The surface in view is one face of a small helical protein, and the binder lies across its helices. Down the middle runs a greasy strip of isoleucine, leucine, valine and alanine. Around it sit polar and charged residues: a glutamine, a serine, several acids, two arginines and a pair of tyrosines. The target is an IDEAL domain-containing protein from Paenibacillus, and the binder is a nanobody. Everything here, structures and outcomes alike, is computed: a structure prediction model's view of the interface settles each result, and no assay has been run.

Target sequence: MHRRQWLAAYEKLVLLSDEYSRRIATCKEIIEVVIGGVYRSQVNWHQETLSEIIAAILDIQYSLELKLRLIEAEKAFLARLIDRNSDNH

Starting nanobody: QVQLQESGGGLVQAGSSLRLACAATGSNFNIWVMGWYRQAPGKQRGMVAIIASSGYARYADSVKGRFTISRDNAKNTVYLQMNSLKPEDTATYYCHALVWDEDRPPRGAGEYWGQGTQVTVSS

Co-folded model of the target and the binder:
């Protein structure tokens, strides 16, 4: 009973961690696209405004990374419980 | 070539203040996003504060109202004023830069980190 419940919880956390990883990757890609636009554009972008936009995206990215770290810690805890019960004699 | 050097850490009593400084090398410091991060033993590194070129700043909830990030673009330096220090603020504090030049391609995210400075707050 407990092992089945732990497996189900673990699978939900895997899906959640994948979702947060995709959100983080999106933030990283947008920052790169914006910075890359500085070099590809013929228009002089206002650098102070660009810096503020990047800082806002970076703030979002780090908030998501904190949440992902908590999810990964819970996954590791459940994995240890699942493995311990698999090795019972 | 960007190098970041933190200073100003130390051992202080709870309720005290400290001011950290991070000196940067590089030609375009004035446009970079600078930040301070911290890592306590057994924990992952976490954002404390970030500051845009204009001085616009964002803070972690745990330090709002106590910590102030600022920058001096003429000196290529970012500061963290830490007031009302608590034992929970004990950590290694790292300077962070997200770097680009107006005239050069970026290198991915262009992240640079300092070596860190220790802050220890005793009760």
């Amino acid at each position: 009973m407990h092992r089945r419940q732990w497996l189900a919880a673990y699978e939900k956390l895997v899906l959640l961690s994948d979702e947060y990883s995709r959100r983080i990757a999106t933030c990283k890609e947008i920052i790169e696209v914006v910075i890359g636009g500085v070099y590809r554009s013929q228009v002089n972008w206002h650098q102070e405004t660009l810096s503020e936009i990047i800082a806002a995206i970076l703030d979002i990215q780090y908030s998501l990374e904190l949440k992902l770290r908590l999810i990964e810690a819970e996954k590791a805890f459940l994995a240890r419980l699942i493995d311990r019960n698999s090795d019972n004699h | 070539q960007v190098q970041l050097q933190e200073s100003g850490g130390g051992l202080v009593q709870a309720g005290s203040s400290l001011r950290l400084a991070c000196a940067a090398t590089g030609s375009n410091f004035n446009i970079w996003v600078m930040g301070w991060y911290r890592q306590a033993p057994g924990k992952q590194r976490g954002m404390v504060a970030i500051i845009a070129s204009s001085g616009y700043a964002r803070y972690a909830d745990s330090v709002k109202g106590r910590f102030t990030i600022s920058r001096d673009n003429a000196k290529n330096t970012v500061y963290l004023q830490m007031n009302s220090l608590k034992p929970e603020d004990t950590a290694t504090y790292y300077c962070h830069a997200l770097v680009w030049d107006e005239d050069r391609p970026p290198r991915g995210a262009g992240e640079y980190w300092g070596q860190g400075t220790q802050v220890t707050v005793s009760s």

Numbering simply runs along each chain as shown, not by an antibody scheme.

In the starting model all three CDR loops reach the target. From CDR1, I31 and V33 meet Q47, S51, I54 and A55. From CDR2, I50 sits on A55, L58 and D59, S53 and S54 hydrogen-bond to S51 and E52, and R58 forms a salt bridge with D59. From CDR3, W100 covers I35, L50, S51 and I54 and hydrogen-bonds to Q47. Framework residues Q44, R45 and M47 touch the edge at Y62 and R69. This design is the first reference.

Round 1: D101F

The mutation D101F, in CDR3, is predicted to be helpful. D101 gives a backbone hydrogen bond to the target's Y39, and F101 keeps it, since that bond does not depend on the side chain. Nearby, the binder's P105 now also rests against Y39. A plausible reason is that an aromatic side chain suits the neighbourhood of a tyrosine better than a charged one. The reference now carries F101.

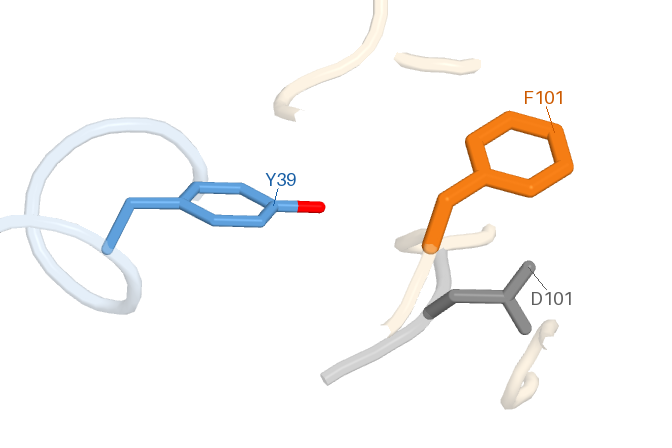
D101F beside the target's Y39, with the old side chain in gray, the new one in orange and the target's residue in blue. Each close-up shows one of several predicted models, with close polar atoms joined by dashes; the text goes by what most predictions agree on, which may be fewer bonds.

Round 2: W32I

W32I, in CDR1, scores below the reference. In the reference, W32 lies over V38, L50, S51 and I54 and gives a backbone hydrogen bond to S51. I32 keeps that bond but touches only I54 with its side chain. Elsewhere, A109 picks up I35 while P105 lets go of Y39. The likely cost is the broad aromatic surface of tryptophan, which isoleucine cannot replace. W32 stays.

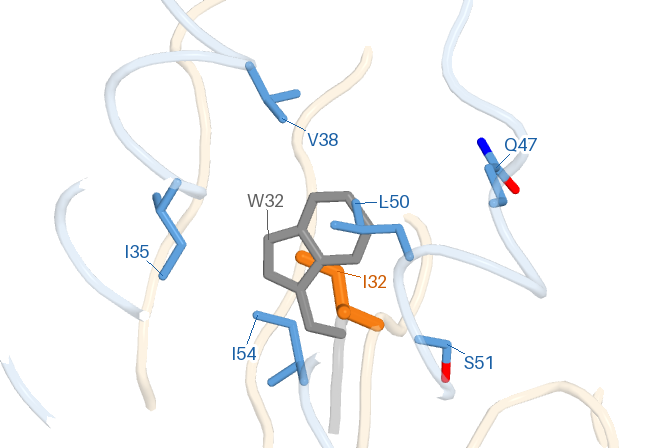
W32I, drawn with target residues I35, V38, Q47, L50, S51 and I54.

Round 3: P105W

For P105W, in CDR3, the predicted effect is strongly negative. P105 is a compact residue leaning on Y39, and the model cannot settle on a reliable placement for W105. Tryptophan is far larger than proline, so crowding is a reasonable suspicion, though an uncertain pose cannot prove it. The reference keeps P105.

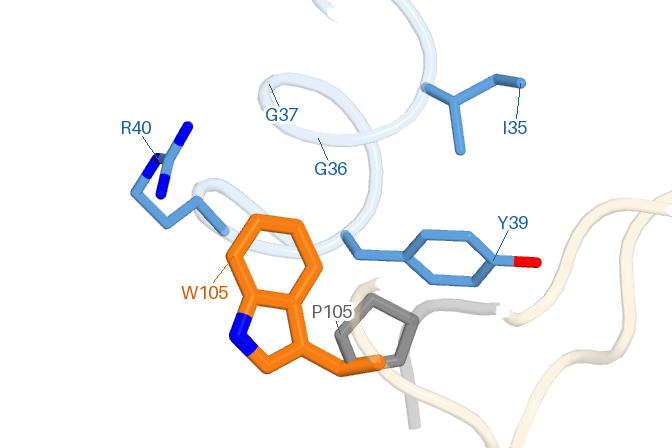
P105W, drawn with target residues I35, G36, G37, Y39 and R40.

Round 4: P106L

One position along, P106L is expected to hurt badly. P106 touches I35 and Y39 in the reference, while L106 has no position the model trusts. Leucine is just as greasy as proline, so greasiness alone does not seem to be what counts. Proline's ring stiffens the chain and leucine's side chain does not, which may be the difference. P106 remains.

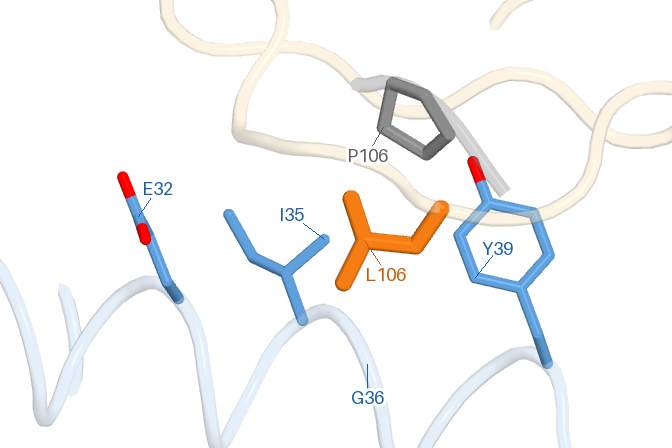
P106L, drawn with target residues E32, I35, G36 and Y39.

Round 5: G108N

G108N, late in CDR3, is predicted to be harmful. G108 has only a marginal contact with the target's E32, and N108 has no lasting contact at all. So little is touched on either side of the change that the contacts do not explain the drop. G108 stays in the reference.

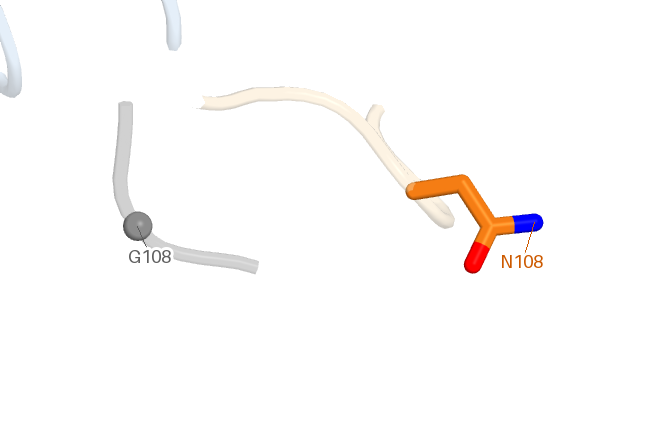
G108N, with the old binder laid onto the new pose and no target residue close enough to be drawn.

Round 6: F101K

Back at position 101, F101K is expected to reduce affinity. K101 makes the same backbone hydrogen bond to Y39 that F101 makes, so that bond cannot account for the loss. What changes is the side chain, from aromatic to positively charged. With round 1, this means that phenylalanine outscores both an acid and a base here, which fits a preference for an uncharged aromatic group. F101 is kept.

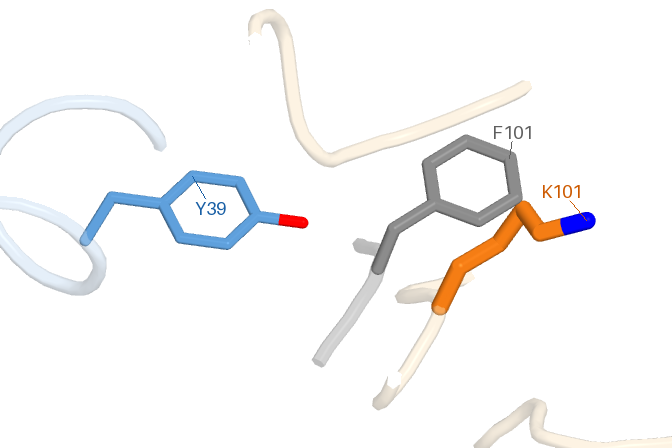
F101K beside the target's Y39.

Round 7: V33T

V33T, in CDR1, scores far below the reference. V33 sits on I54, A55 and L58, in the greasy middle of the site. T33 is almost the same size but carries a hydroxyl group, and the model no longer places it with confidence. The simplest inference is that a polar group is poorly suited to such oily surroundings. V33 stays.

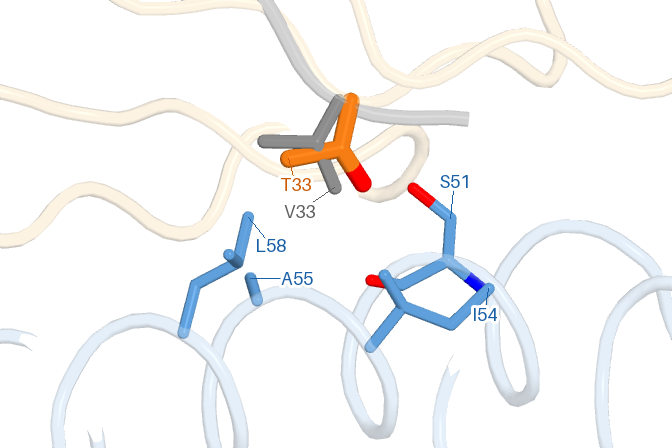
V33T, laid onto the earlier design's pose, with target residues S51, I54, A55 and L58.

Round 8: V99M

With V99M, in CDR3, the predicted effect is negative. V99 only grazes I35, and M99 makes no dependable contact with the target. Methionine is longer and more flexible than valine, but with so little contact to compare, the reason stays open. The reference holds on to V99.

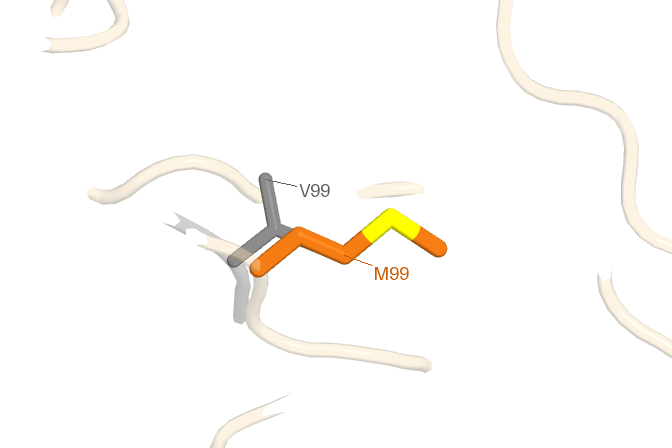
V99M, with no target residue close enough to be drawn.

Round 9: S53E

S53E, in CDR2, is predicted to be very harmful. S53 is small and hydrogen-bonds to S51 through both its backbone and its side chain. E53 has no trustworthy placement, so neither bond can be counted on. Glutamate also brings a negative charge to a patch where the target already has E48 and E52, and repulsion is a likely part of the penalty. S53 stays.

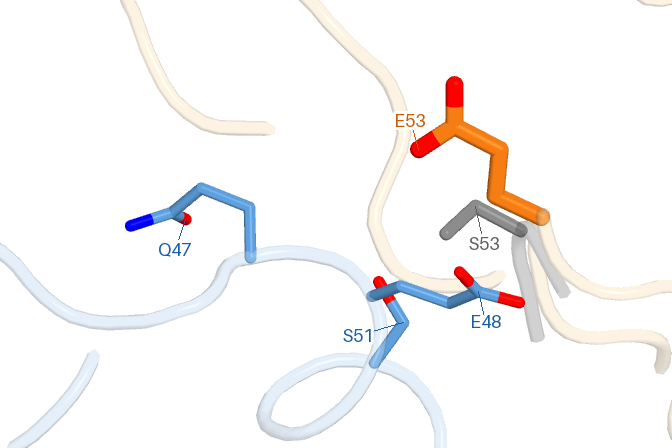
S53E, drawn with target residues Q47, E48 and S51.

Round 10: G108R

G108R returns to position 108 and is expected to hurt. On paper, an arginine near the target's E32 could find an opposite charge. In the model R108 makes no more than the slight contact that G108 already had, and no salt bridge appears. The possible attraction goes unused, and the contacts do not say why the score falls. G108 is retained.

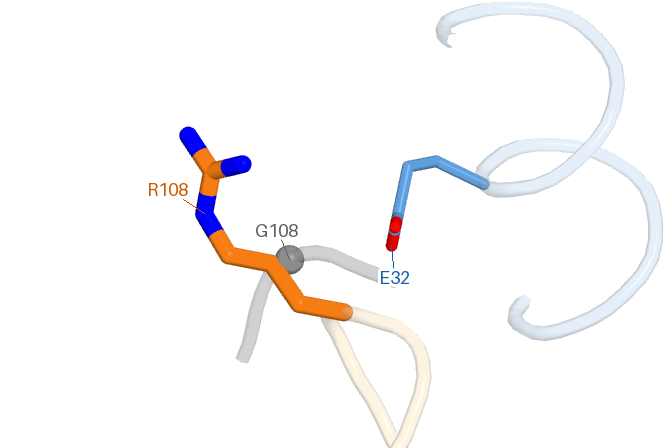
G108R near the target's E32.

Round 11: G108E

G108E, at the same position, is expected to enhance affinity. This is not explained by new contacts: E108 has no stable contact with the target, and the binder's Y56 even loses its touch on E52. Nor would an acid be drawn to E32, which is also negative. The benefit is best reported as a prediction without a visible cause. The reference now carries F101 and E108.

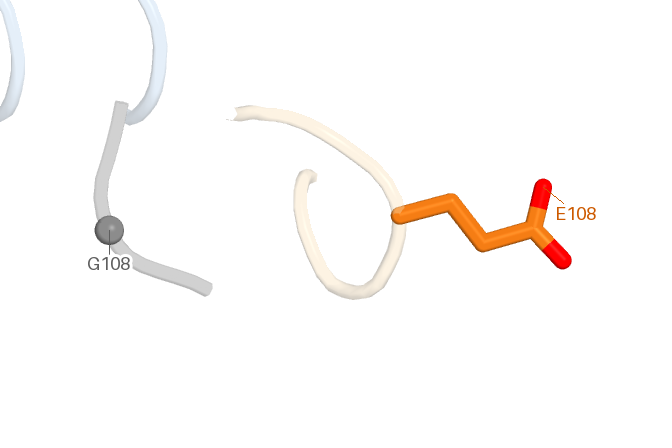
G108E, with the old binder laid onto the new pose and no target residue close enough to be drawn.

Round 12: L98V

L98V, at the start of CDR3, scores above the reference. L98 touches I31 and L58, whereas V98 touches I35 and I54, so one greasy pair is exchanged for another. Q44 gives up its side-chain packing against R69 along the way. Valine is the smaller residue and still hydrophobic, and it may simply fit this oily spot more comfortably. The reference becomes F101, E108 and V98.

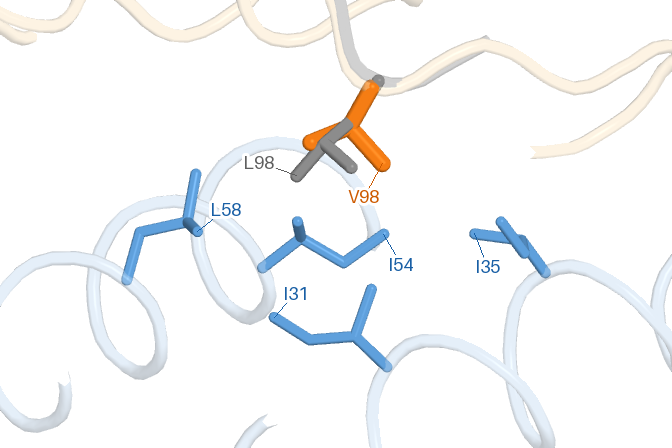
L98V, drawn with target residues I31, I35, I54 and L58.

Round 13: E102G

E102G, in CDR3, is predicted to be harmful. E102 rests on Q47, and G102, with no side chain to offer, has no firm contact. The surroundings shift too. W32 gains I35, V38 and a hydrogen bond to Q47, but I31 loses both Q47 and its backbone hydrogen bond to S51, and V33 loses S51. The missing side chain is the likeliest reason for the fall. E102 stays.

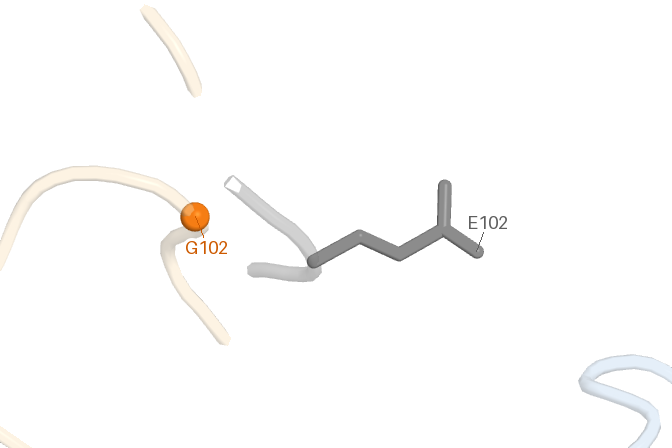
E102G, with the old binder laid onto the new pose and no target residue close enough to be drawn.

Round 14: W32Y

W32Y scores far below the reference, and the contacts at the position itself would not suggest it. In the current reference W32 has only a light touch on S51, while Y32 reaches I35, L50, S51 and I54. V33 also gains L58. Against that, I31 loses Q47 and its backbone hydrogen bond to S51, and V33 loses S51. Those losses may matter, but the contacts do not explain so large a drop. W32 is kept.

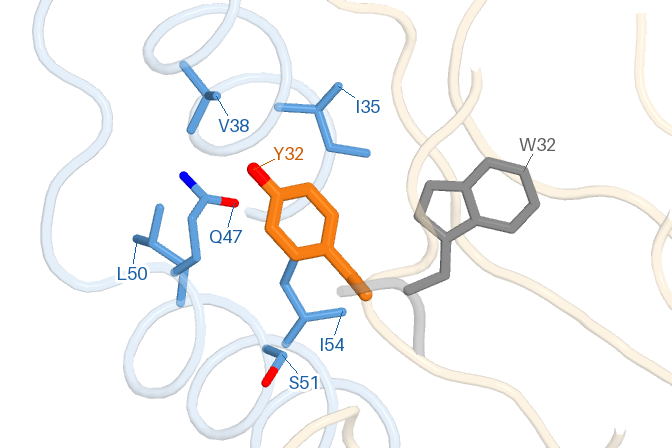
W32Y, drawn with target residues I35, V38, Q47, L50, S51 and I54.

Round 15: P106I

At position 106 again, P106I is expected to be severely harmful. P106 now sits against G36, and I106 has no placement the model stands behind. Isoleucine, like leucine in round 4, is greasy but lacks proline's rigid ring, so the same inference holds. P106 stays.

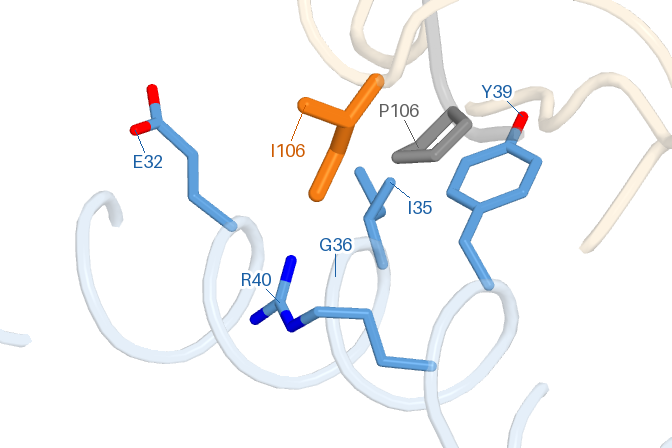
P106I, drawn with target residues E32, I35, G36, Y39 and R40.

Round 16: S54T

S54T, in CDR2, is predicted to be harmless, scoring about level with the reference. S54 hydrogen-bonds to E52 and lies against it. T54 does both and also touches E48. Threonine keeps the hydroxyl and adds one methyl group, which apparently brings no measurable gain in the prediction. The reference keeps S54.

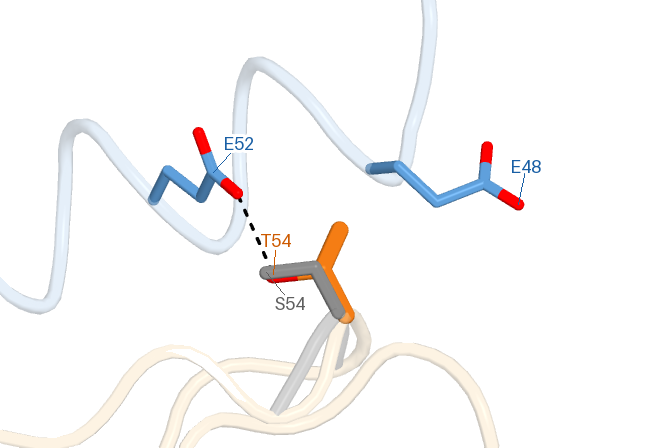
S54T, drawn with target residues E48 and E52.

Where the reference ends up

The best design overall is the starting nanobody with D101F, G108E and L98V. It is predicted to be far better than the start, and the model has moderate confidence in its interface.

Final nanobody: QVQLQESGGGLVQAGSSLRLACAATGSNFNIWVMGWYRQAPGKQRGMVAIIASSGYARYADSVKGRFTISRDNAKNTVYLQMNSLKPEDTATYYCHAVVWFEDRPPREAGEYWGQGTQVTVSS

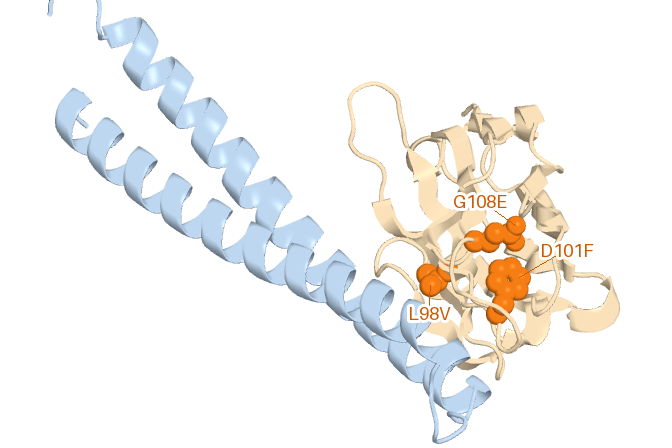
The whole final complex, with the target in pale blue, the binder in pale orange and the side chains that differ from the start as orange spheres.

What this target wants from a binder

The predictions favor a greasy core with polar contacts around it. For the strip from I35 to L58, they favor valine at 33 and 98 and tryptophan at 32, where neither isoleucine nor tyrosine is an adequate stand-in. W100 and I50 cover much of the same strip and look important from their contacts, but no mutation tests them.

Around S51 and E52, small hydroxyl side chains suit the binder. Serine at 53 is strongly preferred to glutamate, and at 54 serine and threonine do equally well. R58 pairs with D59, again untested. Glutamate at 102, resting on Q47, is favored over glycine.

Near Y39 and G36, the predictions favor phenylalanine at 101 and proline at both 105 and 106. At 99, valine is preferred to methionine, and at 108 glutamate is preferred to glycine, asparagine and arginine, though the contacts explain neither preference.

What to avoid is a polar group at 33, an added acid at 53 facing the target's own acids, a charge at 101, and any replacement of the two prolines by the larger or more flexible greasy residues tried here.